# Designing a minibinder against a YafO family toxin

The target was the type II toxin-antitoxin system YafO family toxin from *Glaesserella parasuis*.

Target sequence: MVEIYLSPFVIMTDGLAKLINDLMLLEQSMGHFRPDTIGNWGAFEENPRAMLALVKKVHVAVSNEDFERWKKKTGQNRKSDNYLIYTKHELEENTFLILDFITPDAHQKIKSKLSDIVLFAEIFQNCHSAKIAEHFRRFEEIK

Starting binder sequence: SFFSWLEADYKSNKGNPQYIKDLKEYYEILEKMIEDKDDATSDRLSSMLKAIERVLKEAEEEEAA

The predicted pose of the binder on its target:
Amino acid sequence: MVEIYLSPFVIMTDGLAKLINDLMLLEQSMGHFRPDTIGNWGAFEENPRAMLALVKKVHVAVSNEDFERWKKKTGQNRKSDNYLIYTKHELEENTFLILDFITPDAHQKIKSKLSDIVLFAEIFQNCHSAKIAEHFRRFEEIK
Amino acid sequence: SFFSWLEADYKSNKGNPQYIKDLKEYYEILEKMIEDKDDATSDRLSSMLKAIERVLKEAEEEEAA
Repeated sequence: MVEIYLSPFVIMTDGLAKLINDLMLLEQSMGHFRPDTIGNWGAFEENPRAMLALVKKVHVAVSNEDFERWKKKTGQNRKSDNYLIYTKHELEENTFLILDFITPDAHQKIKSKLSDIVLFAEIFQNCHSAKIAEHFRRFEEIK
Repeated sequence: SFFSWLEADYKSNKGNPQYIKDLKEYYEILEKMIEDKDDATSDRLSSMLKAIERVLKEAEEEEAA
């Protein structure tokens, strides 16, 4: 059973909720199933704190132009300027924190935001089970 | 950087009373997070709290005008 939490400043919309559900399909399939909204999947390898806090990102398609550009590309070659940023808890099974959704211009904006993103990822990773719910709102899936 | 993002977010949601209620809730969440954190983490969270307070004061002043 997947448990998904939200960083304090993540604002839910129907669009973001769908992207989070798509992200879980990618994660639960260990990358074998990649929804058409999800492209490049990676980490922030040049940032040691982000790596230690297991911060990852996916590029996502949001506009018609994004989807058209991606029709000619596959998998990791599907890049965009919209990032969904998250972390998987190292110790709590199937437990995730959504850290940020940055659109547009994510590649520029991430440099000034990454330090704050990593702060919440670190807080999350240091929380045990019941403490997580004390600090973070739970994502309610949209059916 | 956090304040710059928050200021832009506030401007995009200007006039939405639900946004202000949500921001007050975020303040309370961050306040609870500060408990039993190391000094560096507490300072970072406190800086975020001050940014929220500034935006809430700005919203209050605009309503009074």

Every structure and binding verdict here came from a computed prediction of the interface, not from measurement.

## The binder's helices

Trial 1 introduced L30A/R44Y/I52V into helices 2 and 3 of the starting binder, which had no reliable placement on the target. The variant came out behind in the prediction. Its placement was also uncertain, so contacts could not explain why.

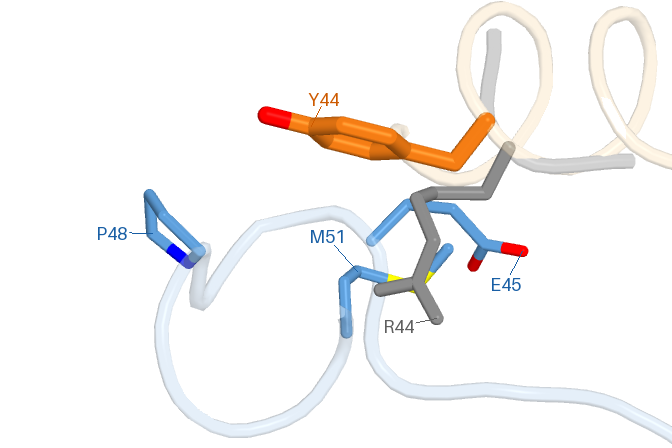
R44Y near target Glu45, Pro48 and Met51, with the old binder laid onto the new pose, the old side chain gray, the new one orange and target residues blue. The close-ups each come from a single predicted structure, whose polar contacts are dashed; the discussion ignores those that don't recur across predictions.

Trial 2 tried K32L/L45V, in helices 2 and 3, where neither original residue had dependable contacts. The pair was predicted to be harmful, and the pose remained unresolved.

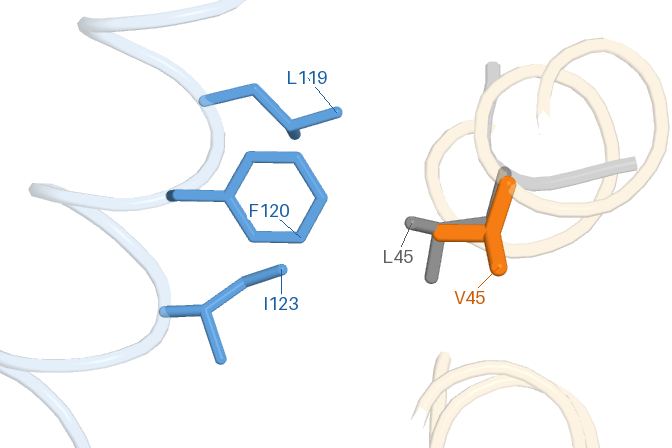
L45V beside target Leu119, Phe120 and Ile123.

Trial 3, E25Y/D36V/R44A, removed three charged binder side chains whose partners were unknown. It was predicted to weaken binding, again without a trustworthy pose.

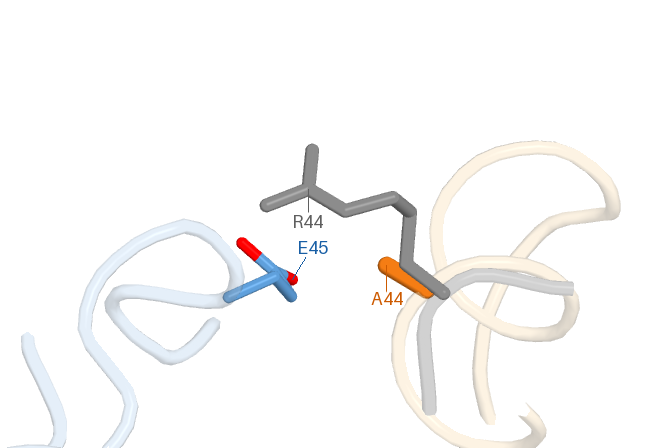
R44A near target Glu45, with the old binder laid onto the new pose.

Trial 4 made W5Q/M33F in helices 1 and 2 of the still unplaced binder. This was predicted to impair binding and offered no reliable contacts to interpret.

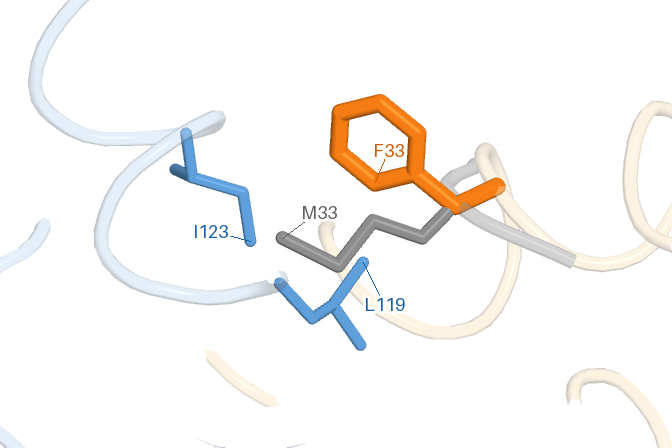
M33F near target Leu119 and Ile123, with the old binder laid onto the new pose.

Trial 5 applied F2Y/Y19F/I29L, three conservative mutations in helices 1 and 2, to the same starting design. The variant came out far ahead in the prediction and became the best design so far. It had a well-defined pose: binder Tyr2 lay against target Phe9, Phe19 against target Ile11, and Leu29 against target His135, Phe136 and Arg137. Leucine's different branching may have suited that loop, but no mutation could be credited alone.

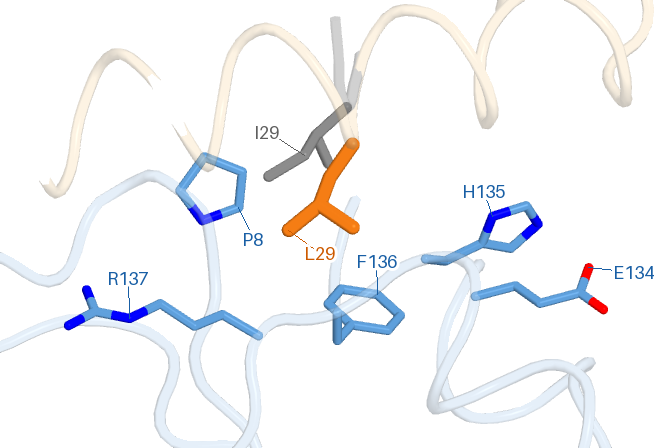
I29L among target Pro8, Glu134, His135, Phe136 and Arg137.

## Around target Pro8, Phe9 and Arg137

Trial 6 tested E25A/Y26R in helix 2. Binder Glu25 had formed a salt bridge with target Arg137. Binder Tyr26 had touched target Pro8 and Arg137 and hydrogen-bonded to the backbone of target Ser7 and Val10. The mutations were predicted to weaken binding greatly, and the pose became uncertain. Removing a negative charge and adding a positive one beside target Arg137 probably turned attraction into repulsion.

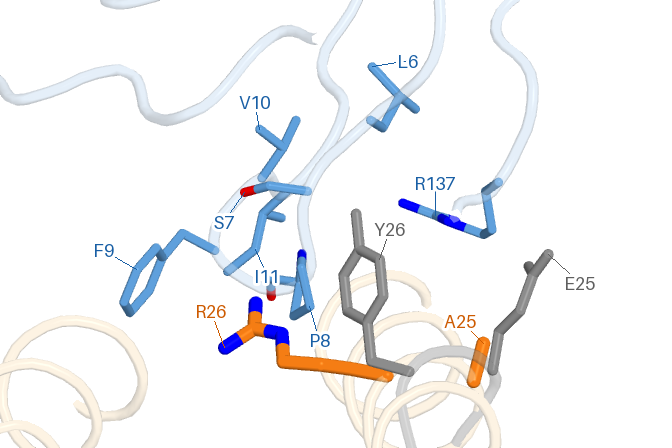
E25A/Y26R beside target Leu6 through Ile11 and Arg137.

Trial 7 combined Y2F/L49A/E58K. Binder Tyr2 had rested on target Phe9, while Leu49 and Glu58 in binder helix 3 had no lasting target contacts. The set was predicted to be harmful. Binder Phe2 still met target Phe9, but binder Trp5 traded that ring for target Lys109. Which mutation was responsible was unclear.

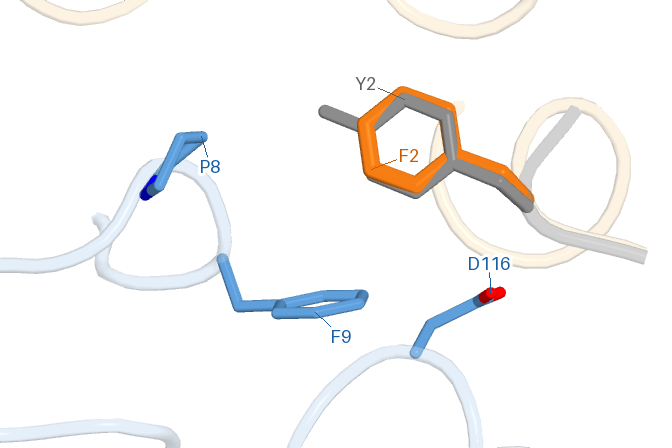
Y2F near target Pro8, Phe9 and Asp116.

Trial 8, Y26D/K37N, replaced the binder tyrosine that bonded to the target backbone and a loop lysine that leaned on target Ile123. It was predicted to improve binding, and both mutations were carried forward. Binder Asp26 formed a salt bridge with target Arg137, as binder Glu25 lost its own, and hydrogen-bonded to the backbone of target Phe9. Binder Leu23 and Ile52 also reached that phenylalanine, while Asn37 only grazed target Ile123. A short acid linking two target loops plausibly helped, though it was not tested alone.

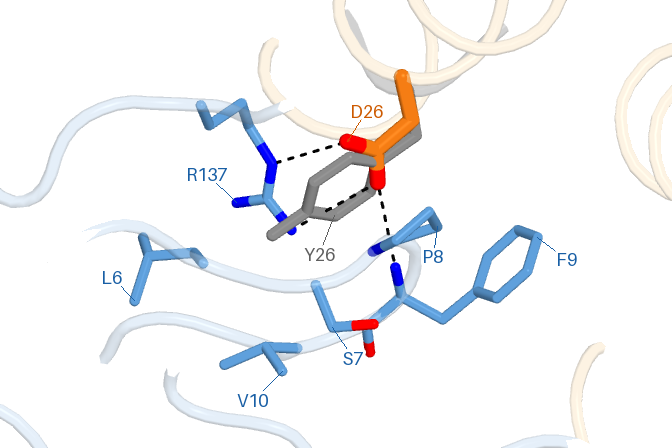
Y26D beside target Leu6 through Val10 and Arg137.

## The target helix around Leu119

Trial 9 made L23W/R44K/L45V. Binder Leu23 had touched target Phe9, and Leu45 target Phe120. Binder Arg44 had hydrogen-bonded to target Ser115, paired with target Asp116 and lain along target Leu119. The variant came out behind in the prediction. Lys44 kept only the leucine contact, Trp23 had no steady partner, and Val45 merely brushed target Ile123. Lysine apparently could not reproduce arginine's polar bonds, although lost packing may also have mattered.

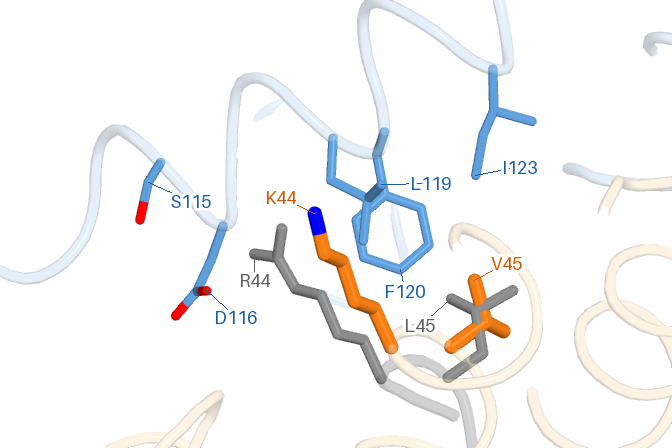
R44K/L45V facing target Ser115, Asp116, Leu119, Phe120 and Ile123.

## The surface around target His135

Trial 10 introduced L6M/D36N. Binder Leu6 had contacted target Phe9. Binder Asp36 had a salt bridge to target Lys131 and a hydrogen bond to target His135, but sat near the like-charged target Glu134. The pair was predicted to impair binding. Met6 kept its contact, and Asn36 kept the hydrogen bond without the salt bridge. That attraction may have outweighed the nearby repulsion, though binder Trp5 also left target Phe9.

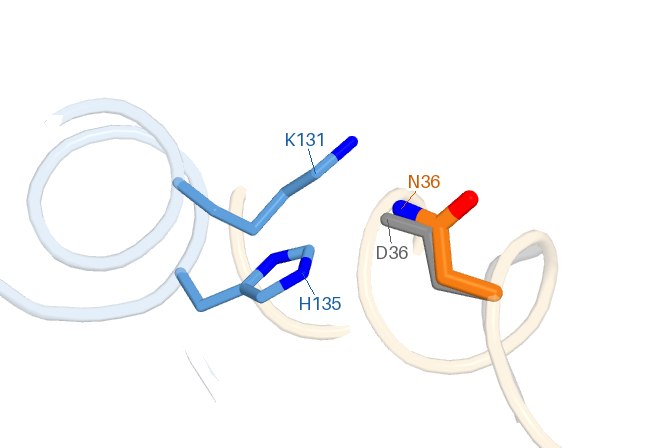
D36N beside target Lys131 and His135.

Trial 11 tried L23Y/M33E/D36G in helix 2. Binder Met33 had nestled among target Pro8, Phe120, Ile123, His135 and Phe136, while Leu23 met target Phe9 and Asp36 paired with target Lys131. The combination was predicted to be very harmful, and no reliable pose remained. Putting a charge into a largely hydrophobic pocket was a likely cause, as was exchanging a salt bridge for helix-destabilizing glycine.

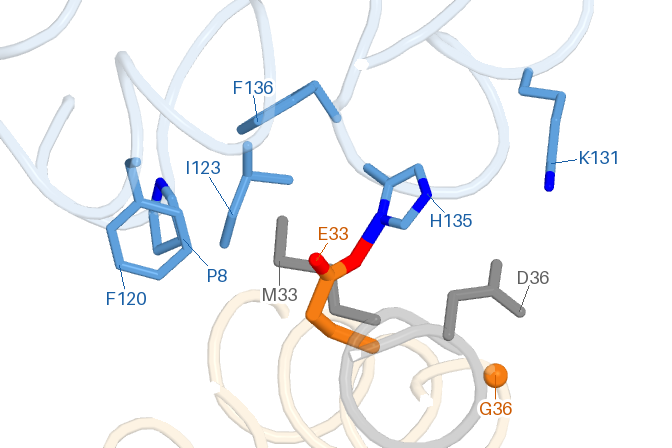
M33E/D36G among target Pro8, Phe120, Ile123, Lys131, His135 and Phe136.

Trial 12, Y2M/D26N/M33L, changed binder Tyr2, by then just skimming target Asp116, along with the acid paired with target Arg137 and the pocket methionine. It came out far behind in the prediction. Met2 touched target Phe9. Asn26 hydrogen-bonded to target Arg137 but lost the salt bridge and backbone bond, and Leu33 reached only target His135. Loosening two anchors together probably explained the large drop.

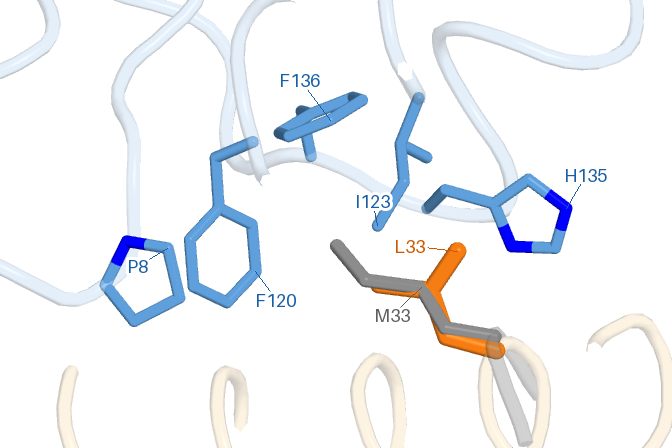
M33L among target Pro8, Phe120, Ile123, His135 and Phe136.

Trial 13 tested D9V/N13D/M33G, altering the pocket methionine and two helix 1 residues that touched target Ile11. These mutations were predicted to weaken binding. Binder Val9 kept its contact, Asp13 did not, and Gly33 scarcely reached target His135. The emptied pocket probably contributed. Yet this variant suffered less than the leucine one, suggesting that packing at position 33 was not the whole story in trial 12.

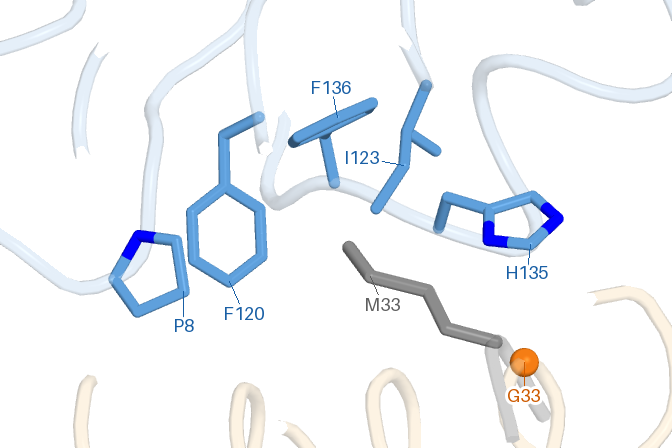
M33G among target Pro8, Phe120, Ile123, His135 and Phe136.

Trial 14 made K32M/D36E/L45M, at binder residues that had met target Glu134, the Lys131 and His135 pair, and Phe120, respectively. It was predicted to impair binding severely. All three replacements kept those partners, so local contacts explained little. Farther away, binder Leu6, Leu23 and Asp26 lost their holds on target Phe9, despite gains elsewhere. The longer Glu36 or Met45 may have shifted the helices.

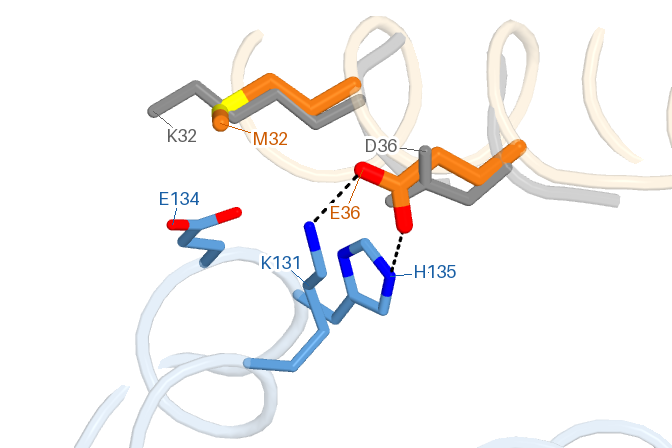
K32M/D36E beside target Lys131, Glu134 and His135.

## The interface rim and binder helix 3

Trial 15 introduced N13Q/K32A/E63A. Binder Asn13 had touched target Ile11, Lys32 had lain against target Glu134, and Glu63 had no regular partner. The set was predicted to strengthen binding and gave the new best design so far. Gln13 retained its contact, Ala32 only grazed target Glu134 and His135, and Ala63 stayed unengaged. Contacts did not explain the gain, although glutamine and alanine both suit helices.

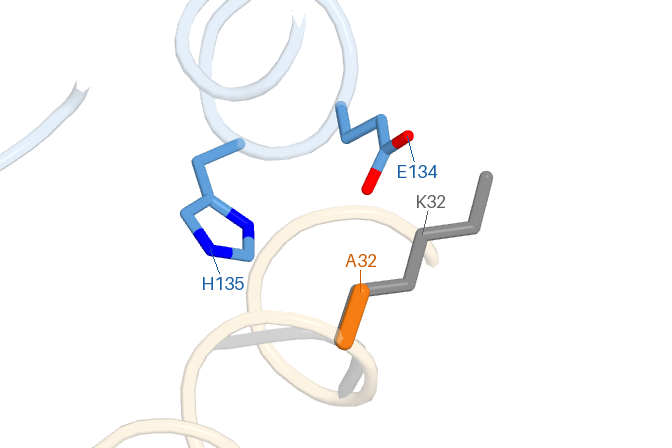
K32A beside target Glu134 and His135.

Trial 16 tried S12T/T41A. Binder Ser12 had no steady target contact, whereas Thr41 rested on target Leu119. In the prediction, the variant came out behind. Thr12 remained unengaged and Ala41 hardly reached the leucine, so lost packing was a plausible cause, even though binder Met33 gained contact with target Pro8.

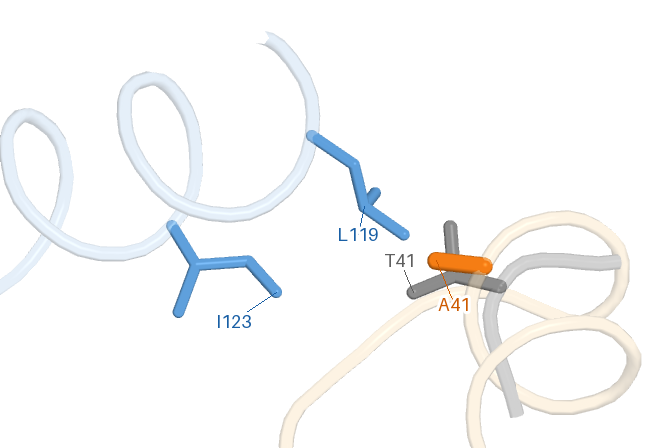
T41A near target Leu119 and Ile123.

Trial 17 revisited L49A/E58K without Y2F, changing two binder residues that lacked lasting target contacts. The pair was predicted to be harmful. Neither replacement engaged the target, and no contact was lost. The cause may have lain within the binder, such as poorer packing between helices or altered charge balance.

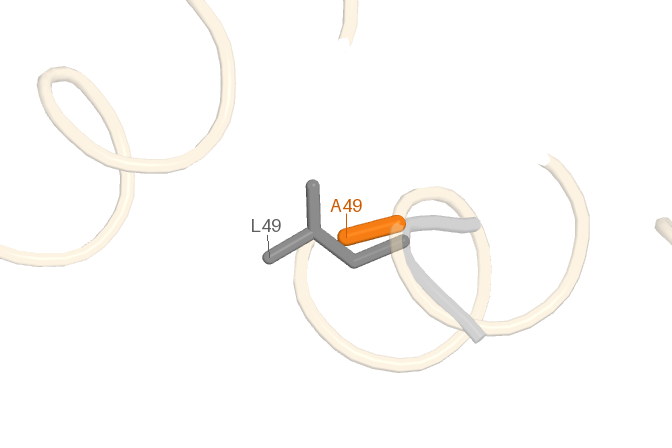
L49A, with no target residue close enough to be drawn.

## The interface as a whole

The best design overall came from trial 15. It carried F2Y/N13Q/Y19F/Y26D/I29L/K32A/K37N/E63A, had a confidently modelled interface, and came out far ahead of the start in the prediction.

Final sequence: SYFSWLEADYKSQKGNPQFIKDLKEDYELLEAMIEDNDDATSDRLSSMLKAIERVLKEAEEEAAA

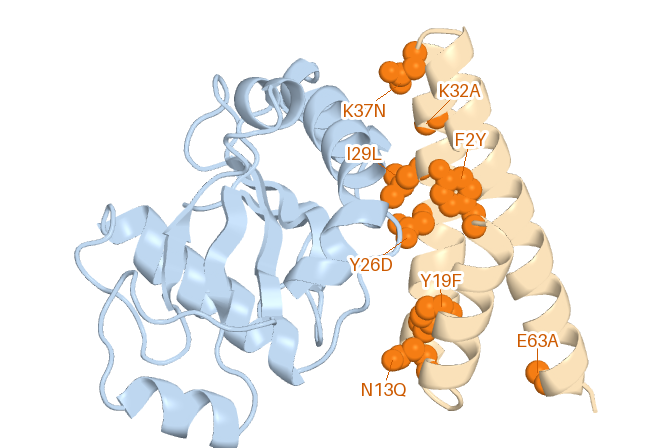
The final complex, with the target pale blue, the binder pale orange and side chains that differ from the start as orange spheres.

The predictions favored a hydrophobic center on binder helix 2: Leu29 against target Glu134 through Arg137, Leu30 against target Pro8 and Phe120, and flexible Met33 among target Phe120, Ile123, His135 and Phe136. Nonpolar binder Trp5, Leu6, Leu23, Met48 and Ile52 surrounded target Phe9. Binder Phe19, Thr41 and Leu45 covered target Ile11, Leu119 and Phe120, respectively.

Around that center, they favored complementary charges: short acids at binder positions 26 and 36 for target Arg137 and Lys131, and arginine at 44 for target Ser115 and Asp116.

They disfavored variants with arginine or asparagine at binder position 26, bulky aromatics at 23, alanine at 41 or 49, or any tested replacement of Met33, Asp36, Arg44 or Leu45. Because mutations always came in groups, each single-position preference remained an inference.